Reading a nanobody interface with cytidine deaminase, swap by swap

The starting design was a 119-residue nanobody modelled against a bacterial cytidine deaminase, where it lay across a helix and the neighbouring strands and loops. All structures and changes in binding described here came from computation, and none was measured in the lab.

Target sequence: MIERFEPLLEAARAVTGEFPLSPDGLSAGGVGAAILTAGGNVYTGICIDVSCGIGFCAEHAAIAEMLKHRETQIVAVVAVCEEGVLPPCGRCREFMMQIDRRNADAEVMVAEDTVVKLGSLLPFYWNG

Starting nanobody: QVKLQESGGGLVQPGGSLRLSCASSVPIVRLGLSGWYRQAPGKQRELVAGIFSNGFPSYADSVKGRFTISRDDAKNTVFLQMNSLTTEDTAVYYCNAYLYEEGELTDYWGQGTQVTVSS

Predicted complex (target, then binder):
Amino acid sequence: MIERFEPLLEAARAVTGEFPLSPDGLSAGGVGAAILTAGGNVYTGICIDVSCGIGFCAEHAAIAEMLKHRETQIVAVVAVCEEGVLPPCGRCREFMMQIDRRNADAEVMVAEDTVVKLGSLLPFYWNG
Amino acid sequence: QVKLQESGGGLVQPGGSLRLSCASSVPIVRLGLSGWYRQAPGKQRELVAGIFSNGFPSYADSVKGRFTISRDDAKNTVFLQMNSLTTEDTAVYYCNAYLYEEGELTDYWGQGTQVTVSS
């Protein structure tokens, strides 16, 4: 366990918990995410698992709230499900890079004992 | 240099309460994350609670519902209210904070305060 990530990991776990949205087996909350900004603020989000290409990852929800508060620089990010830590999907990696070039230096927890820089997970983003 | 000073530790009976304080030499709004870790003899240091700059709290499972972290920005102080204490809570409690500067997180630690839960 990486000690400096423990509070952020608990923030993500606190919002994680799958629950149904409709009788058709759609759901939300199976993945929770937490983002620490350079301003020291934490934003959390949950995933939305619905049809027709509408759903999105927990990181997207956390990022949207961060942007609502006019923050763009991410220092650390983690996402979890019931089974443990999940690395960000490719869309989430791209999203974070497009928001602020400094996010190449953001620490991403990809496993309980493993943190890497976002730039190493996406060395060439769409415009670079 | 950030300096952190704990206070409020001591001896308490099981079921009792203590309130720990951590005074910071800089405004705690500049500290991206501040909180408490504890270390019992022969064990690894573990998270107790943290509080982020926007007031979002984070707790270890072992203390949820019993401990409350808070802060007073005007006093540059982080507090840990510890209720329903058991002998398993006996440890040295360390105040900790992280400051983001020049692309790096730098951590700072207090000297620790002893909490002993004993009948």
């Amino acid at each position: 366990m990486i000690e400096r990530f423990e509070p952020l990991l608990e923030a993500a776990r606190a919002v994680t918990g799958e629950f149904p949205l409709s009788p058709d087996g759609l759901s939300a909350g199976g993945v929770g995410a937490a983002i620490l900004t350079a301003g020291g603020n934490v934003y959390t989000g949950i995933c939305i698992d619905v049809s027709c290409g509408i759903g999105f990852c927990a990181e997207h929800a956390a990022i949207a709230e961060m942007l609502k508060h006019r923050e763009t620089q991410i220092v650390a990010v983690v996402a979890v499900c019931e089974e443990g830590v999940l690395p960000p999907c490719g869309r989430c990696r791209e999203f974070m890079m497009q928001i602020d070039r400094r996010n190449a230096d953001a620490e991403v927890m990809v496993a309980e004992d493993t943190v890497v820089k976002l730039g190493s997970l996406l060395p060439f983003y769409w415009n670079g | 240099q950030v300096k952190l000073q704990e206070s409020g530790g001591g001896l308490v009976q099981p079921g009792g309460s203590l309130r720990l304080s951590c005074a910071s030499s800089v405004p705690i709004v500049r500290l991206g994350l501040s909180g408490w870790y504890r270390q019992a003899p022969g064990k690894q240091r573990e998270l107790v609670a943290g509080i982020f700059s926007n007031g979002f709290p984070s707790y270890a499972d072992s203390v949820k519902g019993r401990f409350t972290i808070s802060r007073d920005d005007a006093k540059n102080t982080v507090f840990l209210q510890m209720n329903s204490l058991t002998t398993e809570d006996t440890a040295v409690y360390y105040c900790n904070a992280y400051l983001y500067e020049e692309g790096e997180l730098t951590d700072y630690w207090g000297q620790g305060t002893q909490v002993t839960v004993s009948s």

Residues are numbered sequentially along each chain, not by an antibody scheme. The nanobody's framework met the start of the target helix: Tyr37, Arg45 and Trp109 gathered around target Glu3, with Arg45 forming a salt bridge, while Leu47 lay against target Glu6 and Pro7. Framework Asp61 and Lys64 sat near target Glu10. Among the binding loops, CDR1 touched target Pro7 through Leu33, CDR2 spanned the helix and the target's Gly40 to Val42 stretch, and CDR3 reached target Arg4, Ala38, Gln73 and Val75. Each design below was made from, and compared with, the best one so far, called the reference.

1. T106Q, in CDR3, gave a higher predicted affinity than the starting design and became the reference. Neither threonine nor glutamine held a lasting contact with the target, so the contacts do not explain the gain.

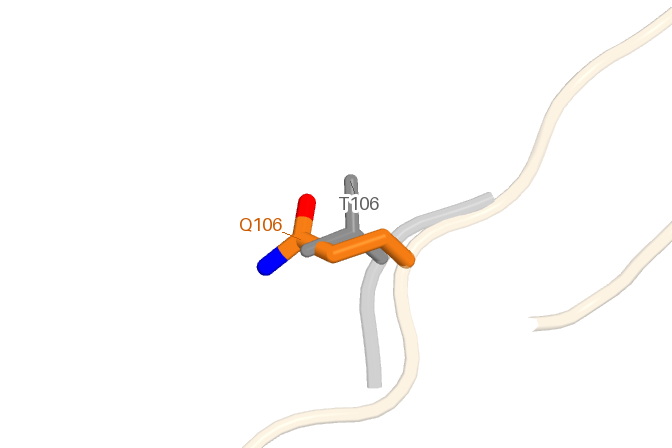
The T106Q swap, with the old side chain in gray and the new one in orange; target residues, blue in these close-ups, are too distant to appear here. Throughout, dashed lines are the polar contacts of just the one model drawn; the discussion ignores those that don't recur across predictions.

2. With Y98G, in CDR3, predicted affinity was far lower, and the reference stood. Tyr98 had rested against target Arg4 on the helix, whereas the glycine variant could not be placed on the target with confidence. Glycine removes the whole ring and frees the backbone, so lost packing, a looser loop or both may have been responsible.

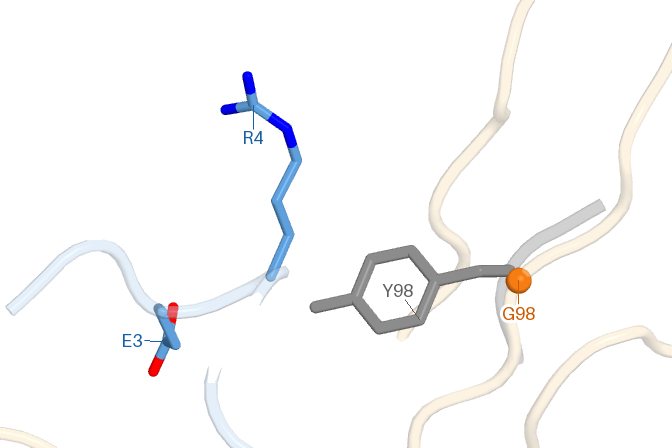
The Y98G swap beside target Glu3 and Arg4.

3. The CDR2 swap N54S lowered predicted affinity sharply and was dropped. Asn54 had lain against target Asn41, hydrogen bonding to it through its own backbone and also bonding to the backbone of target Val42. No reliable binding arrangement emerged with serine. Although also polar, serine is shorter and may be unable to reach what the asparagine amide reached.

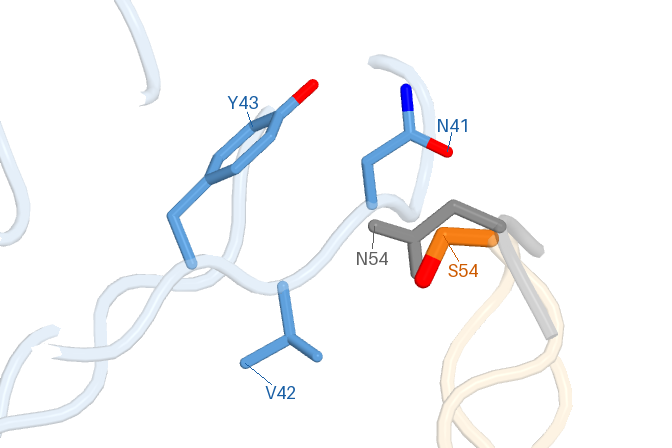
The N54S swap, laid onto the earlier design's pose, with target Asn41, Val42 and Tyr43.

4. For F52H, also in CDR2, predicted affinity came out much lower, so phenylalanine stayed. Its ring had covered a hydrophobic patch made of target Pro7, Leu8, Leu36 and Val42, bridging helix and strands. With histidine, the nanobody's placement was uncertain. A smaller, more polar ring probably suits this patch poorly, since burying its nitrogens without hydrogen-bond partners is costly.

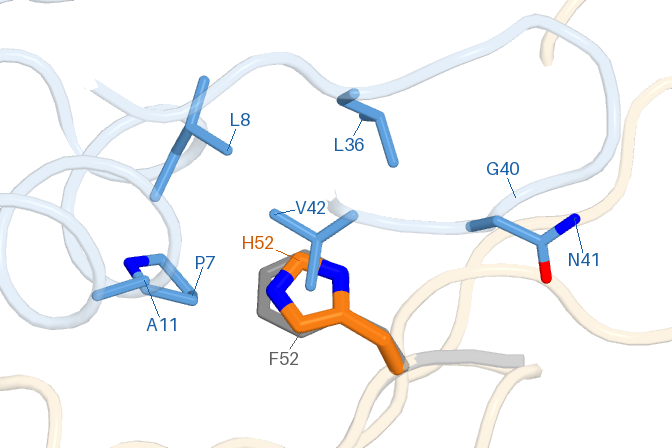
The F52H swap, laid onto the earlier design's pose, among target residues including Pro7, Leu8, Leu36 and Val42.

5. Y100L, in CDR3, left predicted affinity far lower than that of the reference and was not kept. Tyr100 had leaned on target Ala38 and Val75, and the leucine design yielded no trustworthy model of the complex. Because leucine is hydrophobic too, the result suggests that this position needs something more particular, perhaps the reach, flat face or hydroxyl of tyrosine.

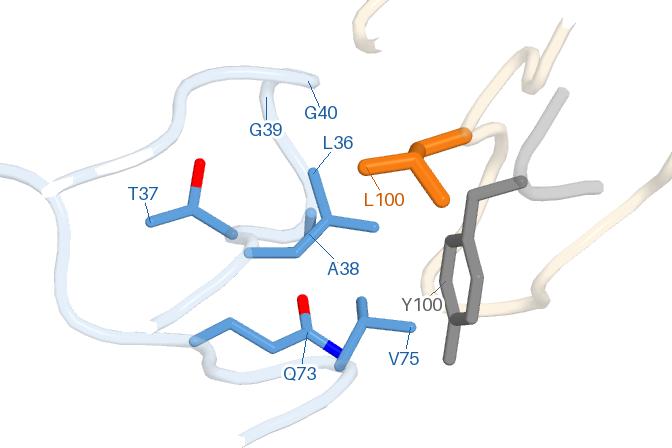
The Y100L swap with nearby target residues, including Ala38, Gln73 and Val75.

6. The design carrying G32K, in CDR1, had a much lower predicted affinity and was set aside. Gly32 had only grazed target Gly40. Lysine pressed against that residue and hydrogen bonded to the backbone of target Ala38, while the backbone of binder Gly103 gained a bond to target Lys117. In CDR2, however, Asn54 lost its hydrogen bonds to target Asn41 and Val42, and Phe56 came away from Val42. Accommodating the long, charged side chain may have displaced contacts worth more than those it added.

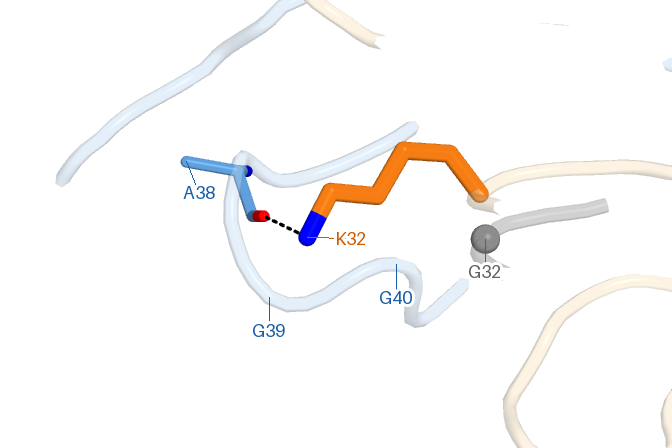
The G32K swap next to target Ala38, Gly39 and Gly40.

7. After S53L, in CDR2, predicted affinity was lower, and the reference was retained. Like serine, leucine sat against target Gly40 and shared a backbone-to-backbone hydrogen bond with it. Elsewhere, binder Leu105 lost touch with target Leu36. The unchanged local contacts explain little, though a greasy side chain may be a poor neighbour for the exposed polar backbone of a target loop.

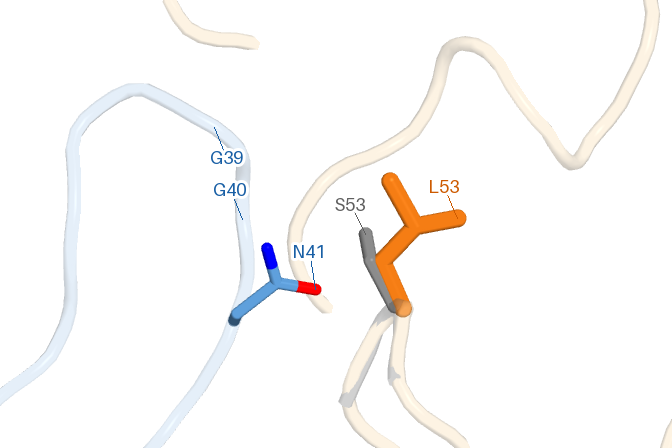
The S53L swap alongside target Gly39, Gly40 and Asn41.

8. S58V, in CDR2, raised predicted affinity and joined T106Q in the reference. Ser58 had touched target Pro7 and hydrogen bonded to its backbone. Valine gave up that bond but fitted against target Pro7, Glu10 and Ala11, on successive turns of the helix. Broader nonpolar coverage apparently outweighed the hydrogen bond, which is plausible because a serine hydroxyl must surrender bonds to water when it enters an interface.

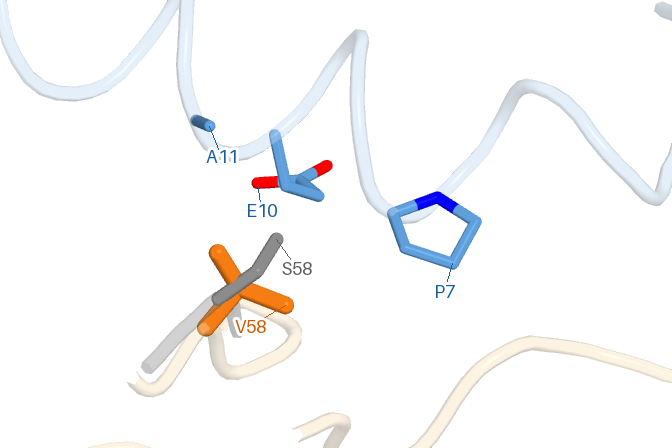
The S58V swap with target Pro7, Glu10 and Ala11.

9. Predicted affinity was about the same with F56L, in CDR2, and the swap was not carried forward. Phe56 had contacted target Ala11 and Val42, while leucine reached only Val42. A hydrophobic contact with that strand residue seems to have been sufficient here, with the aromatic ring adding little.

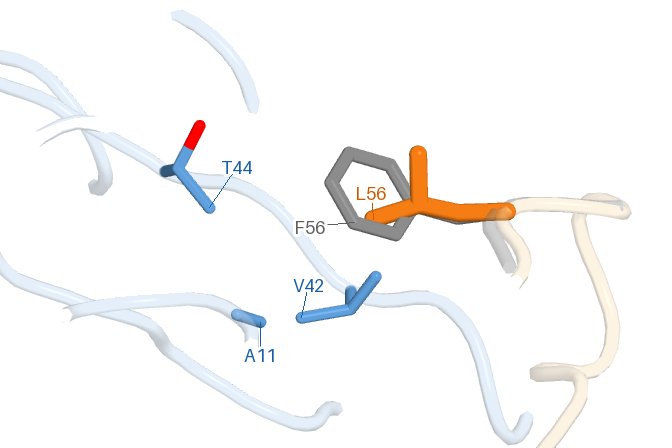
The F56L swap near target Ala11, Val42 and Thr44.

10. Y98F, in CDR3, made no real difference to predicted affinity, so the reference kept tyrosine. Phenylalanine lay against target Arg4 just as tyrosine had. Read together with the large loss for Y98G, this suggests that the ring mattered and the hydroxyl was dispensable. A flat aromatic face is a common partner for the long side chain of arginine.

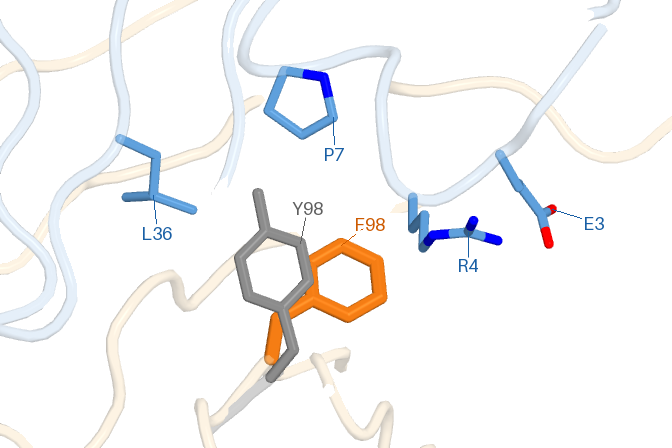
The Y98F swap with target Glu3, Arg4, Pro7 and Leu36.

11. With S53N, in CDR2, predicted affinity was higher, and this design became the reference. Asparagine preserved the packing and the backbone-to-backbone bond with target Gly40. In the preceding reference, serine had made a further hydrogen bond to the Gly40 backbone, and asparagine bonded to the backbone of target Gly39 instead. Since the similarly sized leucine had lowered predicted affinity, the benefit probably came from a polar group placed where the loop could use it.

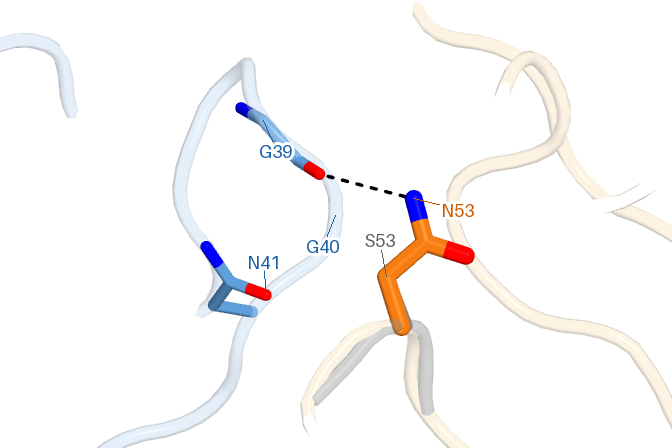
The S53N swap beside target Gly39, Gly40 and Asn41.

12. L33I, in CDR1, produced a higher predicted affinity and was carried forward. Leucine had touched target Pro7, and isoleucine kept that contact while also reaching target Leu36. Binder Tyr100 also regained a hydrogen bond to target Gln73 that had been present in the starting design. Leucine and isoleucine differ only in where they branch, so a better shape match to the hydrophobic patch is a likely explanation.

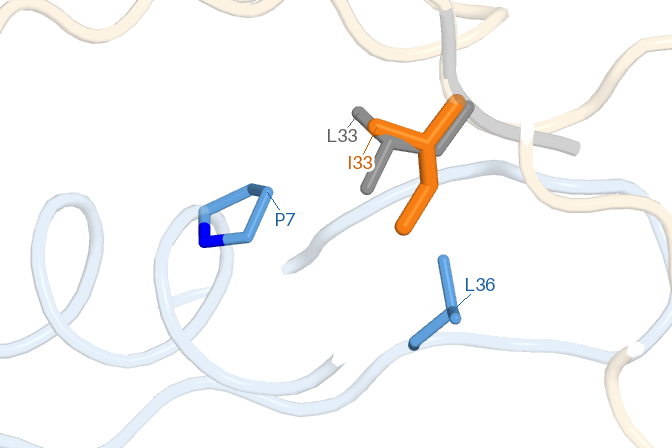
The L33I swap with target Pro7 and Leu36.

13. The CDR1 swap G32Q left predicted affinity essentially level, and glycine remained in the reference. Where glycine had just brushed target Gly40, glutamine settled against Leu36 and Gly40 and bonded to the backbone of Ala38. Binder Tyr98 gained a hydrogen bond to the backbone of target Arg4, but binder Tyr100 lost its contacts with target Ala38 and Gln73. Gains and losses may have cancelled. There was evidently room for a side chain, so the trouble with lysine more likely lay in its charge or extra length.

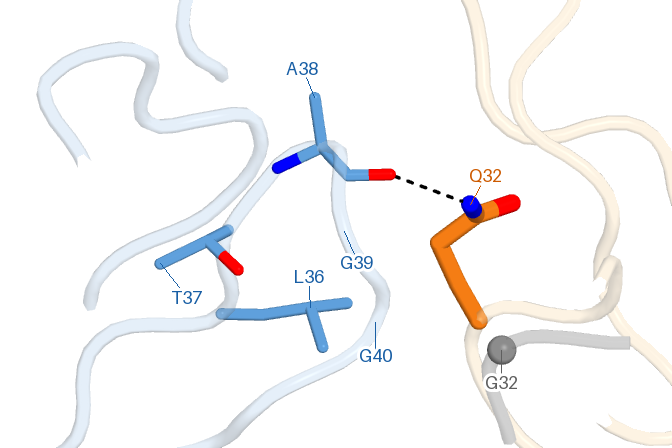
The G32Q swap along the target stretch from Leu36 to Gly40.

14. For R30I, in CDR1, predicted affinity hardly moved, and the swap was not adopted. Neither arginine nor isoleucine engaged the target consistently. Elsewhere, binder Phe52 picked up a contact with target Ala11, and binder Tyr100 lost its bond to target Gln73. Tolerance of so large a chemical change fits a position outside the interface.

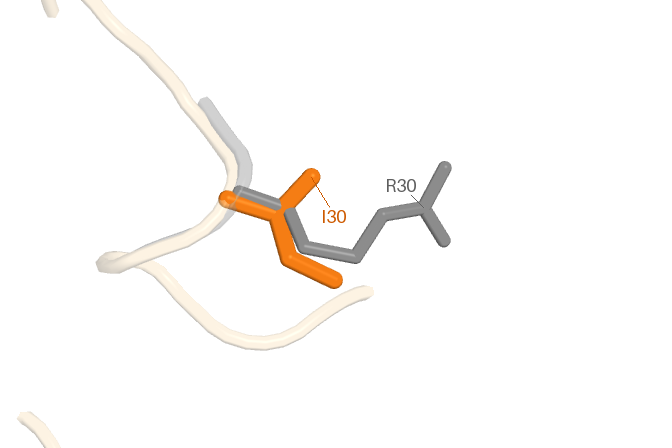
The R30I swap, with no target residue near enough to be drawn.

15. N54Y, in CDR2, resulted in lower predicted affinity, leaving the reference as it was. Tyrosine kept the contacts with target Asn41, added packing against target Tyr43 and His69, and hydrogen bonded to target Glu65. Its link to target Val42 now ran backbone to backbone. Meanwhile, binder Phe52 lost target Leu8 and Leu36, and binder Phe56 lost target Ala11. The larger residue may have won its outlying contacts by drawing CDR2 away from the hydrophobic patch.

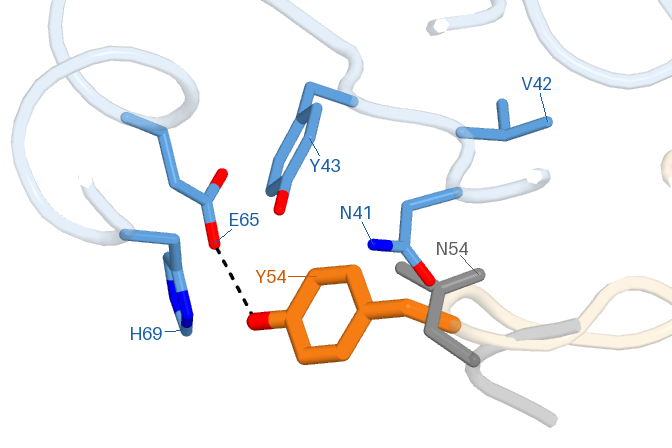
The N54Y swap with target Asn41, Val42, Tyr43, Glu65 and His69.

The best design overall was design 12, carrying L33I+S53N+S58V+T106Q. Its predicted affinity was far higher than that of the starting design, and its interface was modelled with confidence.

Final nanobody: QVKLQESGGGLVQPGGSLRLSCASSVPIVRLGISGWYRQAPGKQRELVAGIFNNGFPVYADSVKGRFTISRDDAKNTVFLQMNSLTTEDTAVYYCNAYLYEEGELQDYWGQGTQVTVSS

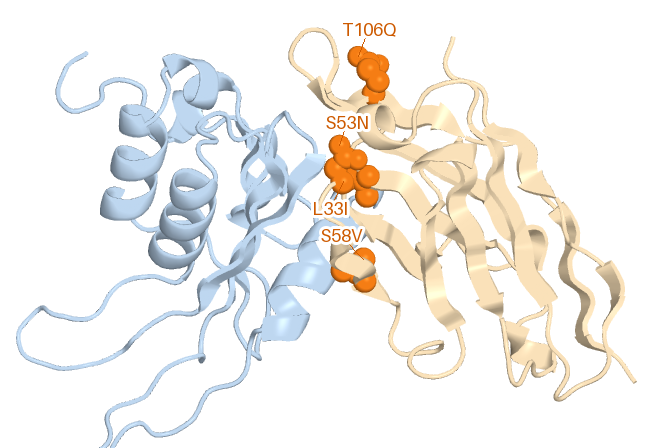
The whole final complex, with the target in pale blue, the binder in pale orange and the side chains changed by L33I+S53N+S58V+T106Q as orange spheres.

Against this target, the predictions favored well-shaped nonpolar side chains over the helix and adjoining strands. Binder Phe52 covered target Pro7, Leu8, Leu36 and Val42, flanked by the beta-branched Ile33 and Val58, while binder position 56 accepted either phenylalanine or leucine. Along the target's Gly39 to Val42 stretch, they favored asparagines at binder positions 53 and 54, able to hydrogen bond to the backbone. In CDR3, they favored an aromatic ring at position 98 against target Arg4, and tyrosine at position 100 against target Ala38 and Val75. The framework contacts around target Glu3 persisted in the final design, although no swap tested them.

The predictions argued against histidine at binder position 52, leucine at 53 or 100, serine or tyrosine at 54, glycine at 98 and lysine at 32. More broadly, they favored modest changes that refined the existing fit over large side chains that added contacts while disturbing those of CDR2.